Biochemist: The target is a DUF306 domain-containing protein.

Target sequence: MKLSSKKLLAALSLPMLMTACASNGDDVKEITAADLQHHNWSLISVDGKAVTAEEGQALPNLEVGEKMTANGNAGCNNFFGQAELKNNQFRIEKMALTMKMCMGESMDVEQAFSQTLSDWSDMTLTKDGLVLKNDAHTLTFKLSDWK

Starting minibinder sequence: SDLELRIKETDDGYEYILSSDDPELINLFLKMMKILQKKVKKNPKKAKEYMKEFKDFLEDYVKKYNQ

Modelled complex:
């Protein structure tokens, strides 16, 4: 029995194509202090899970002010400190926070928020928000400046 | 380098302001607060006792850390 080589042209079914459609939402390539100062961002997700505001609470937020001060609410407790920015990495140096007992389920969000901001994380910045990512967590913020 | 703790007594227990340049200390104190919250939820009648013990523990910890 002669087995002729099977001339399968299945290789002709090329999965064409990905047209490289760049999506807009371009990241800021070199993030500067001026990009962050005088802005406020609300936390909208942690590790891909949407953050739900508890009754009577706003979403956790990060405000960066003049001279790179940082402040906001981590869920239940307030924080403040000195923002540092280096090679698109961000942290709050000498982070201070209140530590009161919190109602509800916000403790896990607060811990992820505070852990991420108190140490270096990779920052991605767009016109609509920012992302902070380290080995443990990914925090996604939406720009929410006060008008 | 430094670990600072300020404590204010309130009607409901204590307010703390913790400051550190060490993210591991920040995380540790947040975990300890979670443990306190679970203990209080489990036995609310002992809340004052647990909060006083926790306050004393934190004061001692910070004092020893800054020696």
């Amino acid at each position: 029995m002669k087995l002729s080589s099977k001339k399968l042209l299945a290789a002709l079914s090329l999965p064409m194509l990905m047209t490289a459609c760049a999506s807009n939402g371009d990241d800021v390539k070199e993030i500067t202090a001026a990009d962050l100062q005088h802005h406020n961002w609300s936390l909208i997700s942690v590790d891909g899970k949407a953050v739900t505001a508890e009754e009577g609470q706003a979403l956790p937020n990060l405000e960066v002010g003049e001279k790179m001060t940082a402040n906001g609410n981590a869920g239940c407790n307030n924080f403040f400190g000195q923002a540092e920015l280096k090679n698109n990495q961000f942290r709050i140096e000498k982070m201070a926070l209140t530590m009161k007992m919190c109602m509800g389920e916000s403790m896990d969000v607060e811990q992820a928020f505070s852990q991420t901001l108190s140490d270096w994380s990779d920052m991605t910045l767009t016109k609509d928000g920012l992302v902070l990512k380290n080995d443990a967590h990914t925090l996604t913020f939406k720009l929410s400046d006060w008008k | 380098s430094d670990l600072e703790l300020r404590i204010k007594e309130t009607d409901d227990g204590y307010e703390y302001i913790l400051s550190s340049d060490d993210p591991e200390l920040i995380n540790l104190f947040l975990k300890m607060m979670k443990i306190l919250q679970k203990k209080v939820k489990k036995n609310p009648k002992k809340a004052k006792e647990y909060m006083k013990e926790f306050k004393d523990f934190l004061e001692d910890y910070v004092k020893k850390y800054n020696q």

Structural biologist: The complexes are modelled and the binding outcomes predicted from them, so neither is measured.

Biochemist: How would binding shift if the binder took on glutamine in place of Asp21?

Structural biologist: It is predicted to stay about the same, so the starting design remains our reference. This loop residue sheds a like-charge pairing with the target's Glu93, but also loses a hydrogen bond to the backbone of target Lys94. The two effects may cancel.

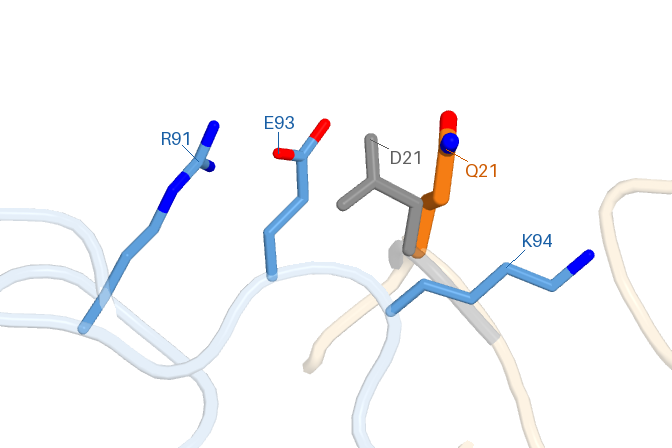
Glutamine (orange) in place of binder Asp21 (gray), with target Arg91, Glu93 and Lys94 in blue. In every panel, a dashed line is a polar contact in that particular model; the discussion ignores those that don't recur across predictions.

Biochemist: Is glutamine in place of Lys34 an improvement?

Structural biologist: Yes, a predicted improvement, and it becomes the reference. In the binder's first helix, lysine forms a salt bridge with target Asp108 and a hydrogen bond with Gln111. Glutamine trades both for packing against target Met107, while binder Asn27, Met33 and Gln37 gain contacts. A shorter, neutral side chain may let the helix settle better.

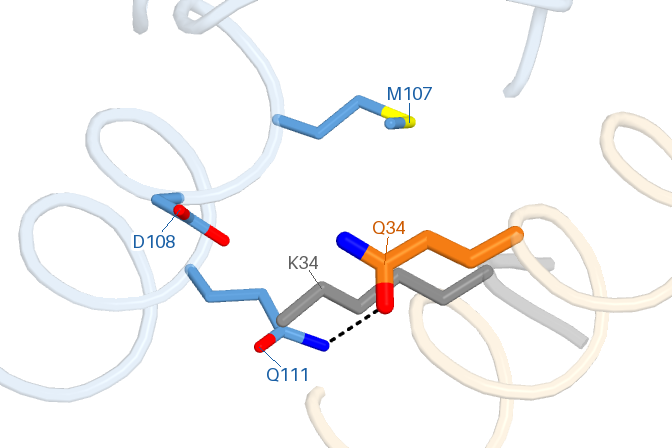
Glutamine in place of Lys34, with target Met107, Asp108 and Gln111.

Biochemist: True or false: tyrosine in place of Glu4, with leucine in place of Met51, would favor binding.

Structural biologist: False; predicted binding is far weaker. Position 4, on the first strand, has no lasting target contact either way, and position 51, on the second helix, still meets the target's Met101. The contacts don't explain the drop.

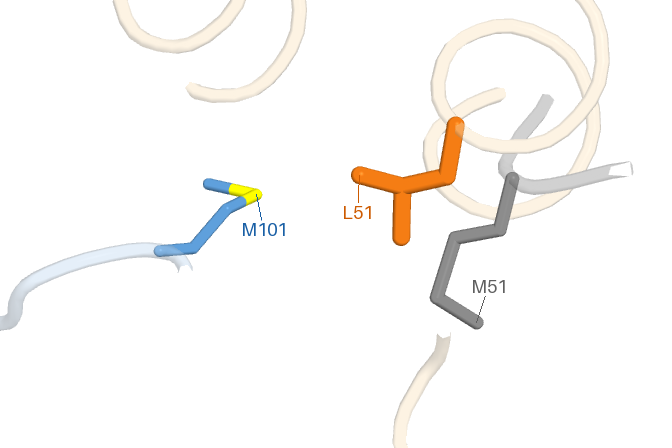
Leucine in place of Met51, with target Met101.

Biochemist: Any binding penalty from isoleucine in place of Gln37?

Structural biologist: Yes, a penalty is predicted. From the first helix, glutamine lies against target Met101, Cys102, Met103 and Met107 and hydrogen-bonds to the Cys102 backbone. Isoleucine keeps only the Met101 and Met107 contacts. Its short, branched shape may reach this target loop poorly.

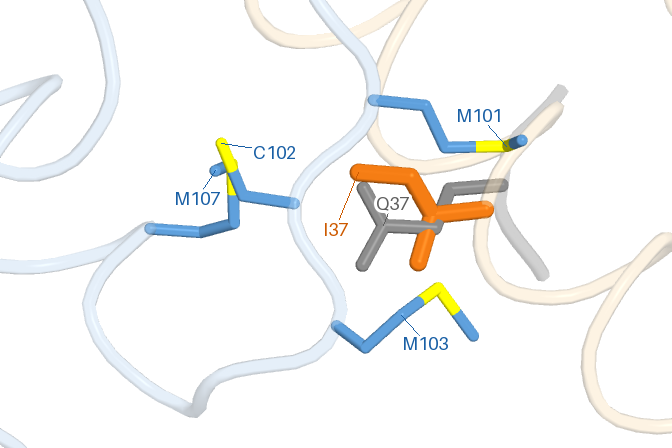
Isoleucine in place of Gln37, with target Met101, Cys102, Met103 and Met107.

Biochemist: Does leucine in place of Ser20 make the binder stickier?

Structural biologist: No, it is predicted to be far less sticky. Ser20, on the second strand, pairs backbone to backbone with the target's Met95. With leucine, the binder cannot be placed reliably on the target, perhaps because there is little room for a bulky side chain.

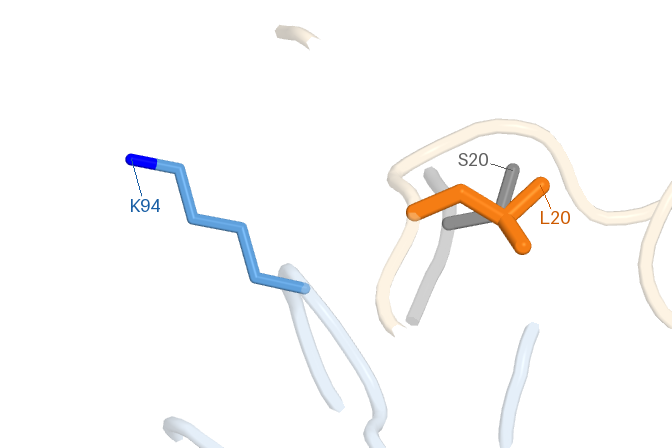
Leucine in place of Ser20, with target Lys94.

Biochemist: True or false: with leucine in place of Ile17, the design binds less tightly than the reference.

Structural biologist: False; it is predicted to bind more tightly and becomes the reference. Isoleucine, on the second strand, only grazes the target, whereas leucine rests against its Phe80, Leu97 and Thr98. Branching farther from the backbone probably helps it reach this largely nonpolar patch.

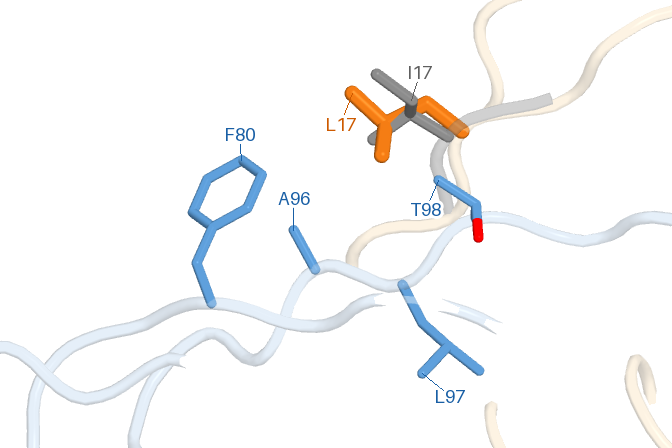
Leucine in place of Ile17, with target Phe80, Ala96, Leu97 and Thr98.

Biochemist: How would binding shift with isoleucine in place of Ser19 and leucine in place of Met33?

Structural biologist: It is expected to strengthen, and both mutations carry forward. On the strand, Ile19 keeps the contact with target Ala96 and adds Lys94, whose long hydrocarbon stem can suit a nonpolar neighbor. On the helix, Leu33 stays against target Met99 and Lys100 and exchanges Met101 for Met107. Binder Asp21 also gains a salt bridge to target Arg91. Neither mutation can be credited alone.

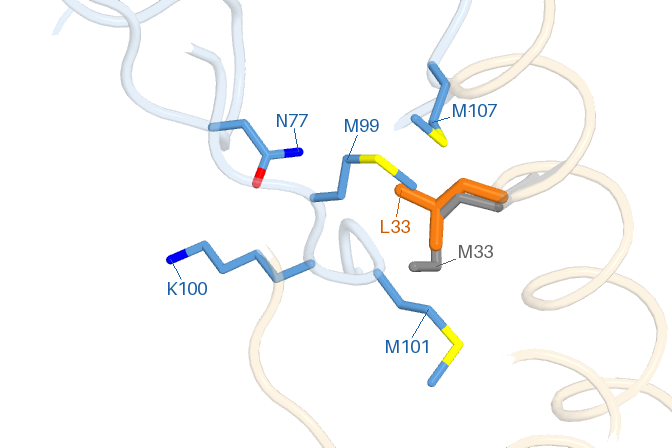
Leucine in place of Met33, with target Asn77, Met99, Lys100, Met101 and Met107.

Biochemist: Is glycine in place of Asn27, with histidine in place of Leu30, an improvement?

Structural biologist: No, a predicted regression. Both sit in the first helix. Glycine loses asparagine's hydrogen bonds to target Gln111, while histidine gains one to target Glu110 but leaves Leu97. Losing that nonpolar contact may be costly, though this design doesn't separate the mutations.

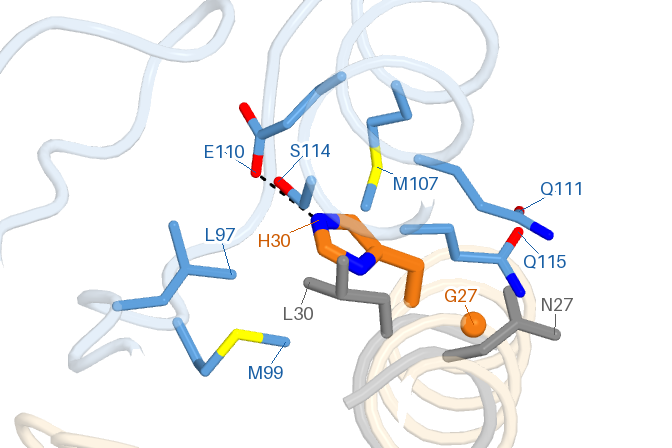
Histidine in place of Leu30 and glycine in place of Asn27, with target Leu97, Glu110, Gln111 and Gln115.

Biochemist: True or false: leucine in place of Ile19, with asparagine in place of Gln37, would favor binding.

Structural biologist: False; the prediction is much worse. Leu19 loses touch with target Lys94, and the salt bridge to target Arg91 disappears. Asn37 keeps the hydrogen bond to the target's Cys102 backbone but lies against Met107 instead of Met101 and Cys102. Either mutation could be responsible.

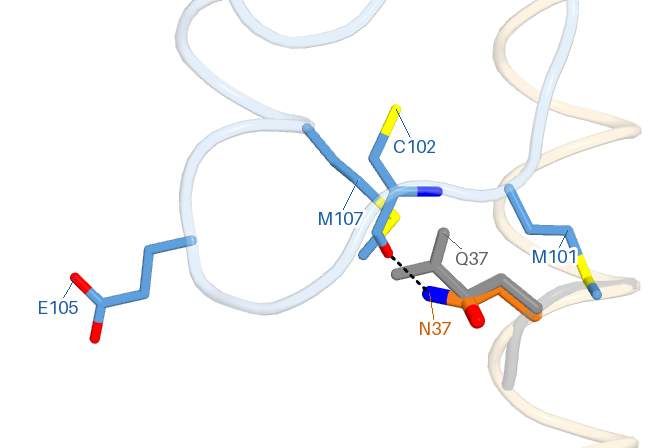
Asparagine in place of Gln37, with target Met101, Cys102, Glu105 and Met107.

Biochemist: Any penalty from phenylalanine in place of Leu18, arginine in place of Lys31 and tyrosine in place of Gln37?

Structural biologist: Yes, a large predicted penalty, with no dependable bound arrangement. In the reference, Leu18 pairs with the backbone of target Leu97 and touches Met99, Lys31 just brushes target Gln111, and Gln37 holds the target loop at Cys102. The new rings may crowd the interface, but the cause is uncertain.

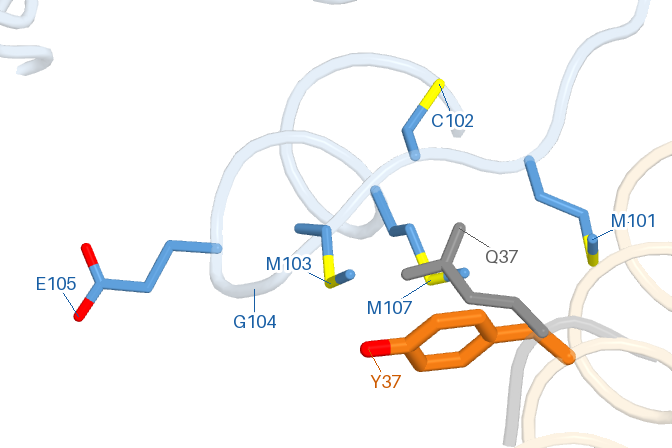
Tyrosine in place of Gln37, with target Met101, Cys102, Met103 and Met107.

Biochemist: Do asparagine in place of Lys31 and methionine in place of Gln37 make it stickier?

Structural biologist: No, about equally sticky by prediction, so the reference stands. Asn31 adds a hydrogen bond to target Gln111. Met37 loses the one to target Cys102 but lies along Met101, Cys102 and Met107. A flexible chain of similar length may stand in for glutamine, or Asn31 may offset a loss.

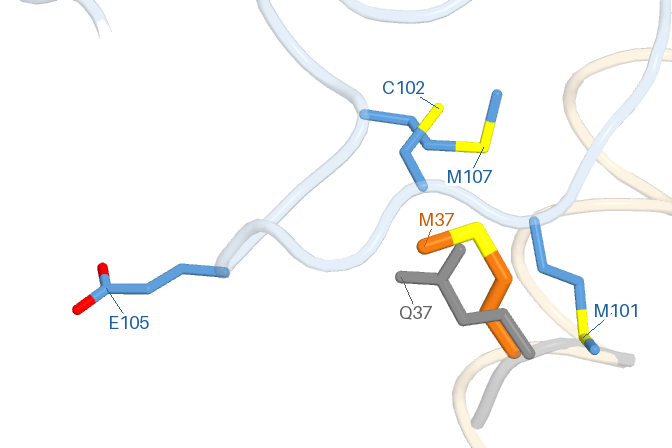
Methionine in place of Gln37, with target Met101, Cys102, Glu105 and Met107.

Biochemist: True or false: serine in place of Leu17 makes binding less tight.

Structural biologist: True, far less tight in the model. Leucine covers the target's Phe80, Ala96, Leu97 and Thr98, while small, polar serine hardly reaches the last two. As with isoleucine, poor coverage of this patch seems to be the problem.

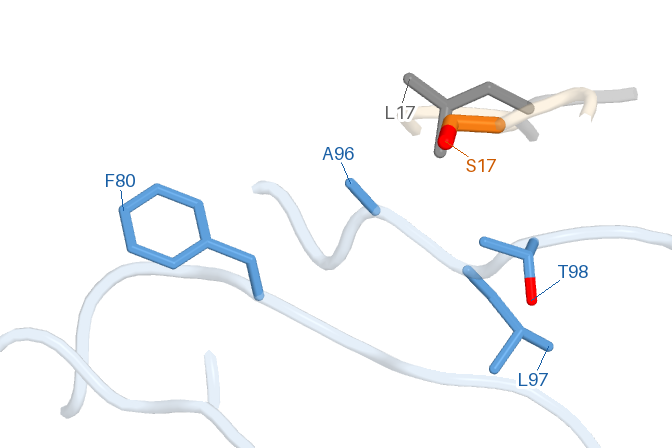
Serine in place of Leu17, with target Phe80, Ala96, Leu97 and Thr98.

Biochemist: How would binding shift with phenylalanine in place of both Tyr16 and Leu33, and glutamate in place of Gln37?

Structural biologist: It is predicted to weaken. Phe16, on the second strand, keeps tyrosine's contacts with target Met99. Phe33 swaps target Met107 for Met101, and Glu37 shifts its packing to Met107 while retaining the hydrogen bond to target Cys102. Binder Asn27 loses its backbone hydrogen bond to target Gln111, and binder Phe54 leaves target Met99. No single mutation can be blamed.

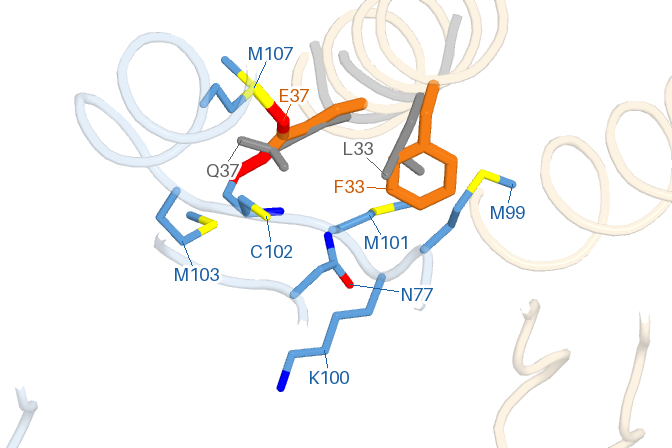
Glutamate in place of Gln37 and phenylalanine in place of Leu33, with target Met99, Lys100, Met101, Cys102 and Met107.

Biochemist: Does threonine in place of Ser20 represent an improvement?

Structural biologist: No; predicted binding is neither better nor worse, and the reference is unchanged. Backbone pairing with target Met95 survives, although binder Asp21 loses its polar links to target Arg91 and Lys94. Threonine appears small enough to fit where leucine does not.

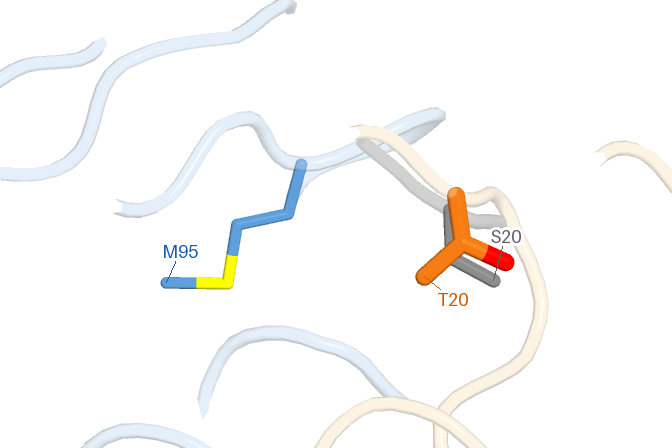
Threonine in place of Ser20, with target Met95.

Biochemist: True or false: phenylalanine in place of Tyr16, threonine in place of Ser20 and glycine in place of Asn27 would together favor binding.

Structural biologist: True, as predicted, and this becomes the reference. Phe16 and Thr20 preserve the backbone pairing with target Met99 and Met95, and Gly27 keeps a backbone hydrogen bond to target Gln111. Binder Asp21 again loses its polar links, but Ile26 now nestles against target Met95 and Ser114. Glycine might let the helix sit closer, though the gain belongs to the combination.

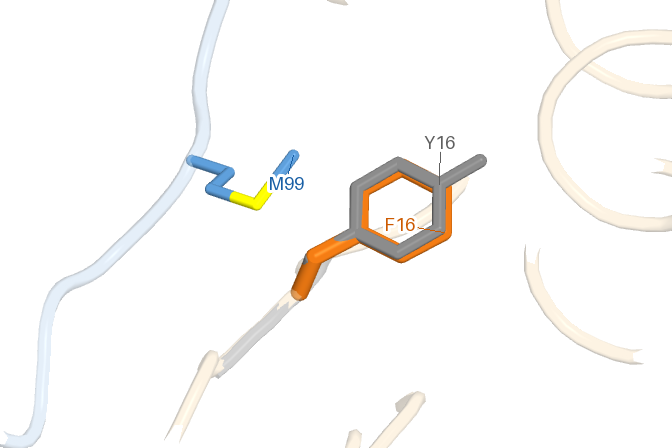
Phenylalanine in place of Tyr16, with target Met99.

Biochemist: Any penalty from histidine in place of Leu30 on its own?

Structural biologist: Yes, a computed penalty. Histidine again hydrogen-bonds to target Glu110 and abandons Leu97. Binder Asp2 and Ile19 also let go of target Lys94, and Gly27 loses its bond to target Gln111. The new polar contact apparently doesn't repay the lost nonpolar packing.

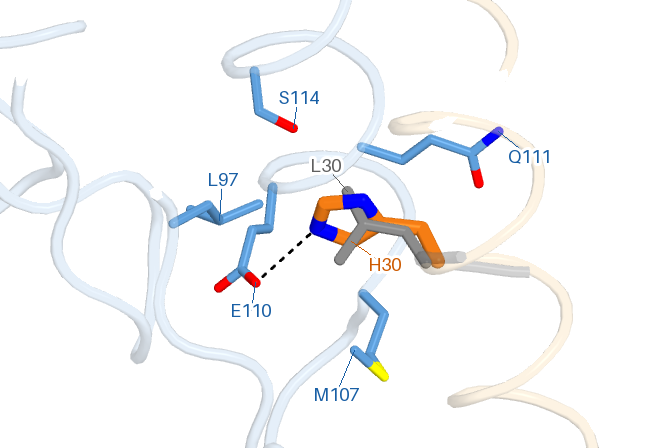
Histidine in place of Leu30, with target Leu97, Met107, Glu110, Gln111 and Ser114.

Biochemist: Does leucine in place of Met51, alone, make the binder stickier?

Structural biologist: No, it is modelled as about equally sticky, so methionine stays. Met51 now only skims the target's Met101, and leucine makes no lasting contact. This hints that the earlier drop involves tyrosine at position 4, although the reference has since changed.

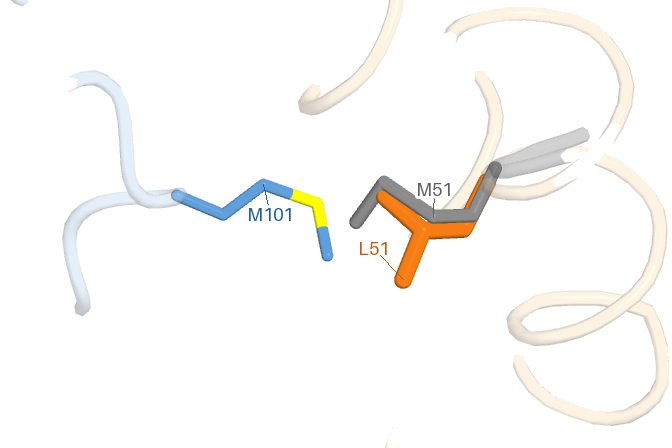
Leucine in place of Met51, with target Met101.

Biochemist: True or false: isoleucine in place of Glu4, methionine in place of Phe29 and histidine in place of Leu30 loosen binding.

Structural biologist: True, and the predicted loss is large. Ile4 has no persistent target contact, Met29 touches target Met99 as phenylalanine does, and His30 again trades target Leu97 for Glu110. In the same helix, Pro23 leaves target Ser118 and Ile26 leaves target Met95. Histidine alone costs less, so one or both of the other mutations probably add to the harm.

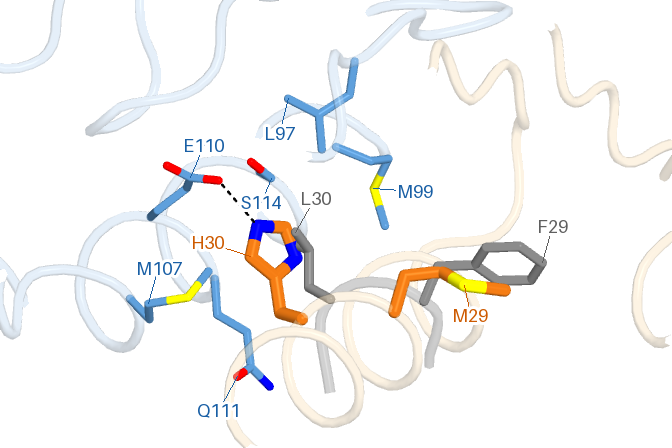
Histidine in place of Leu30 and methionine in place of Phe29, with target Leu97, Met99, Glu110 and Gln111.

Biochemist: How would binding shift with glutamate in place of Val40?

Structural biologist: It is expected to weaken sharply. This first-helix position still meets target Met101, but now sets a charge against a nonpolar side chain, which is probably unfavorable. Binder Leu36 loses its own contact with that methionine, and Pro23 and Ile26 lose some packing too.

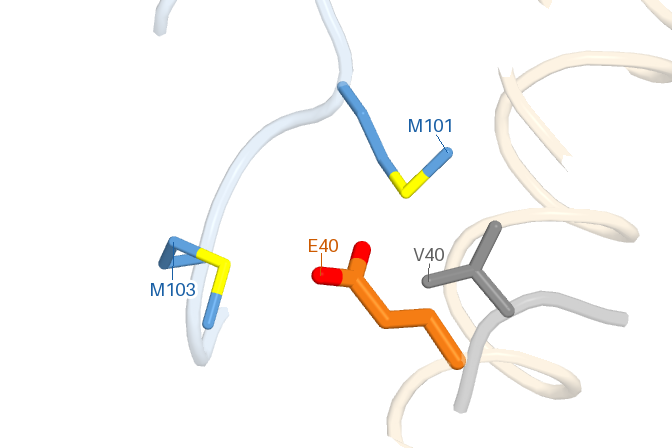
Glutamate in place of Val40, with target Met101 and Met103.

Biochemist: Which design is best overall?

Structural biologist: The current reference, with Phe16, Leu17, Ile19, Thr20, Gly27, Leu33 and Gln34. It is predicted to bind far better than the starting design, and its interface is modelled with confidence.

Its sequence: SDLELRIKETDDGYEFLLITDDPELIGLFLKMLQILQKKVKKNPKKAKEYMKEFKDFLEDYVKKYNQ

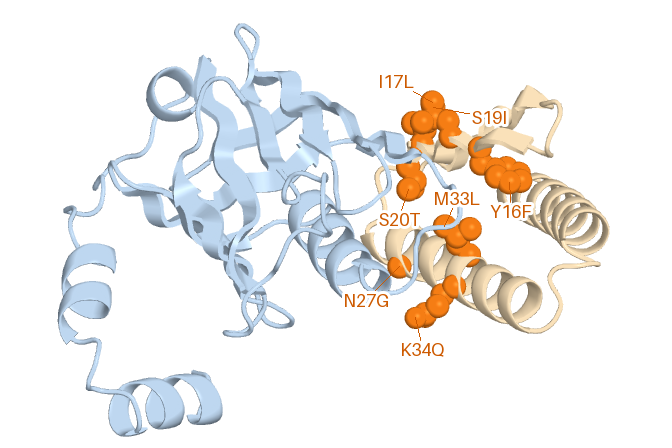
The whole final complex, with the target pale blue, the binder pale orange and side chains that differ from the start as orange spheres.

Biochemist: What does this target want from a binder?

Structural biologist: The predictions favor a strand that pairs with the target's own, through the backbone of binder positions 16, 18 and 20 to target Met99, Leu97 and Met95. Along it, they favor leucine at 17 to reach the target's Phe80 patch, and a small serine or threonine at 20.

Beside that strand, they favor a largely nonpolar helix face: Ile26 and Leu30 on target Leu97, Phe29 and Leu33 on target Met99, and Leu36 and Val40 on target Met101. Glutamine is preferred to lysine at 34, despite the lost salt bridge. At 37, glutamine suits the target's Cys102 loop, and methionine is tolerated alongside Asn31. Ile19 with Leu33, and Phe16 with Thr20 and Gly27, show gains only as groups.

The predictions disfavor serine at 17, leucine at 20, histidine at 30, isoleucine at 37 and glutamate at 40. They also suggest caution with binder Glu4, since both designs that replace it fare far worse, though neither changes it alone. Above all, they favor keeping nonpolar packing over trading it for an extra hydrogen bond.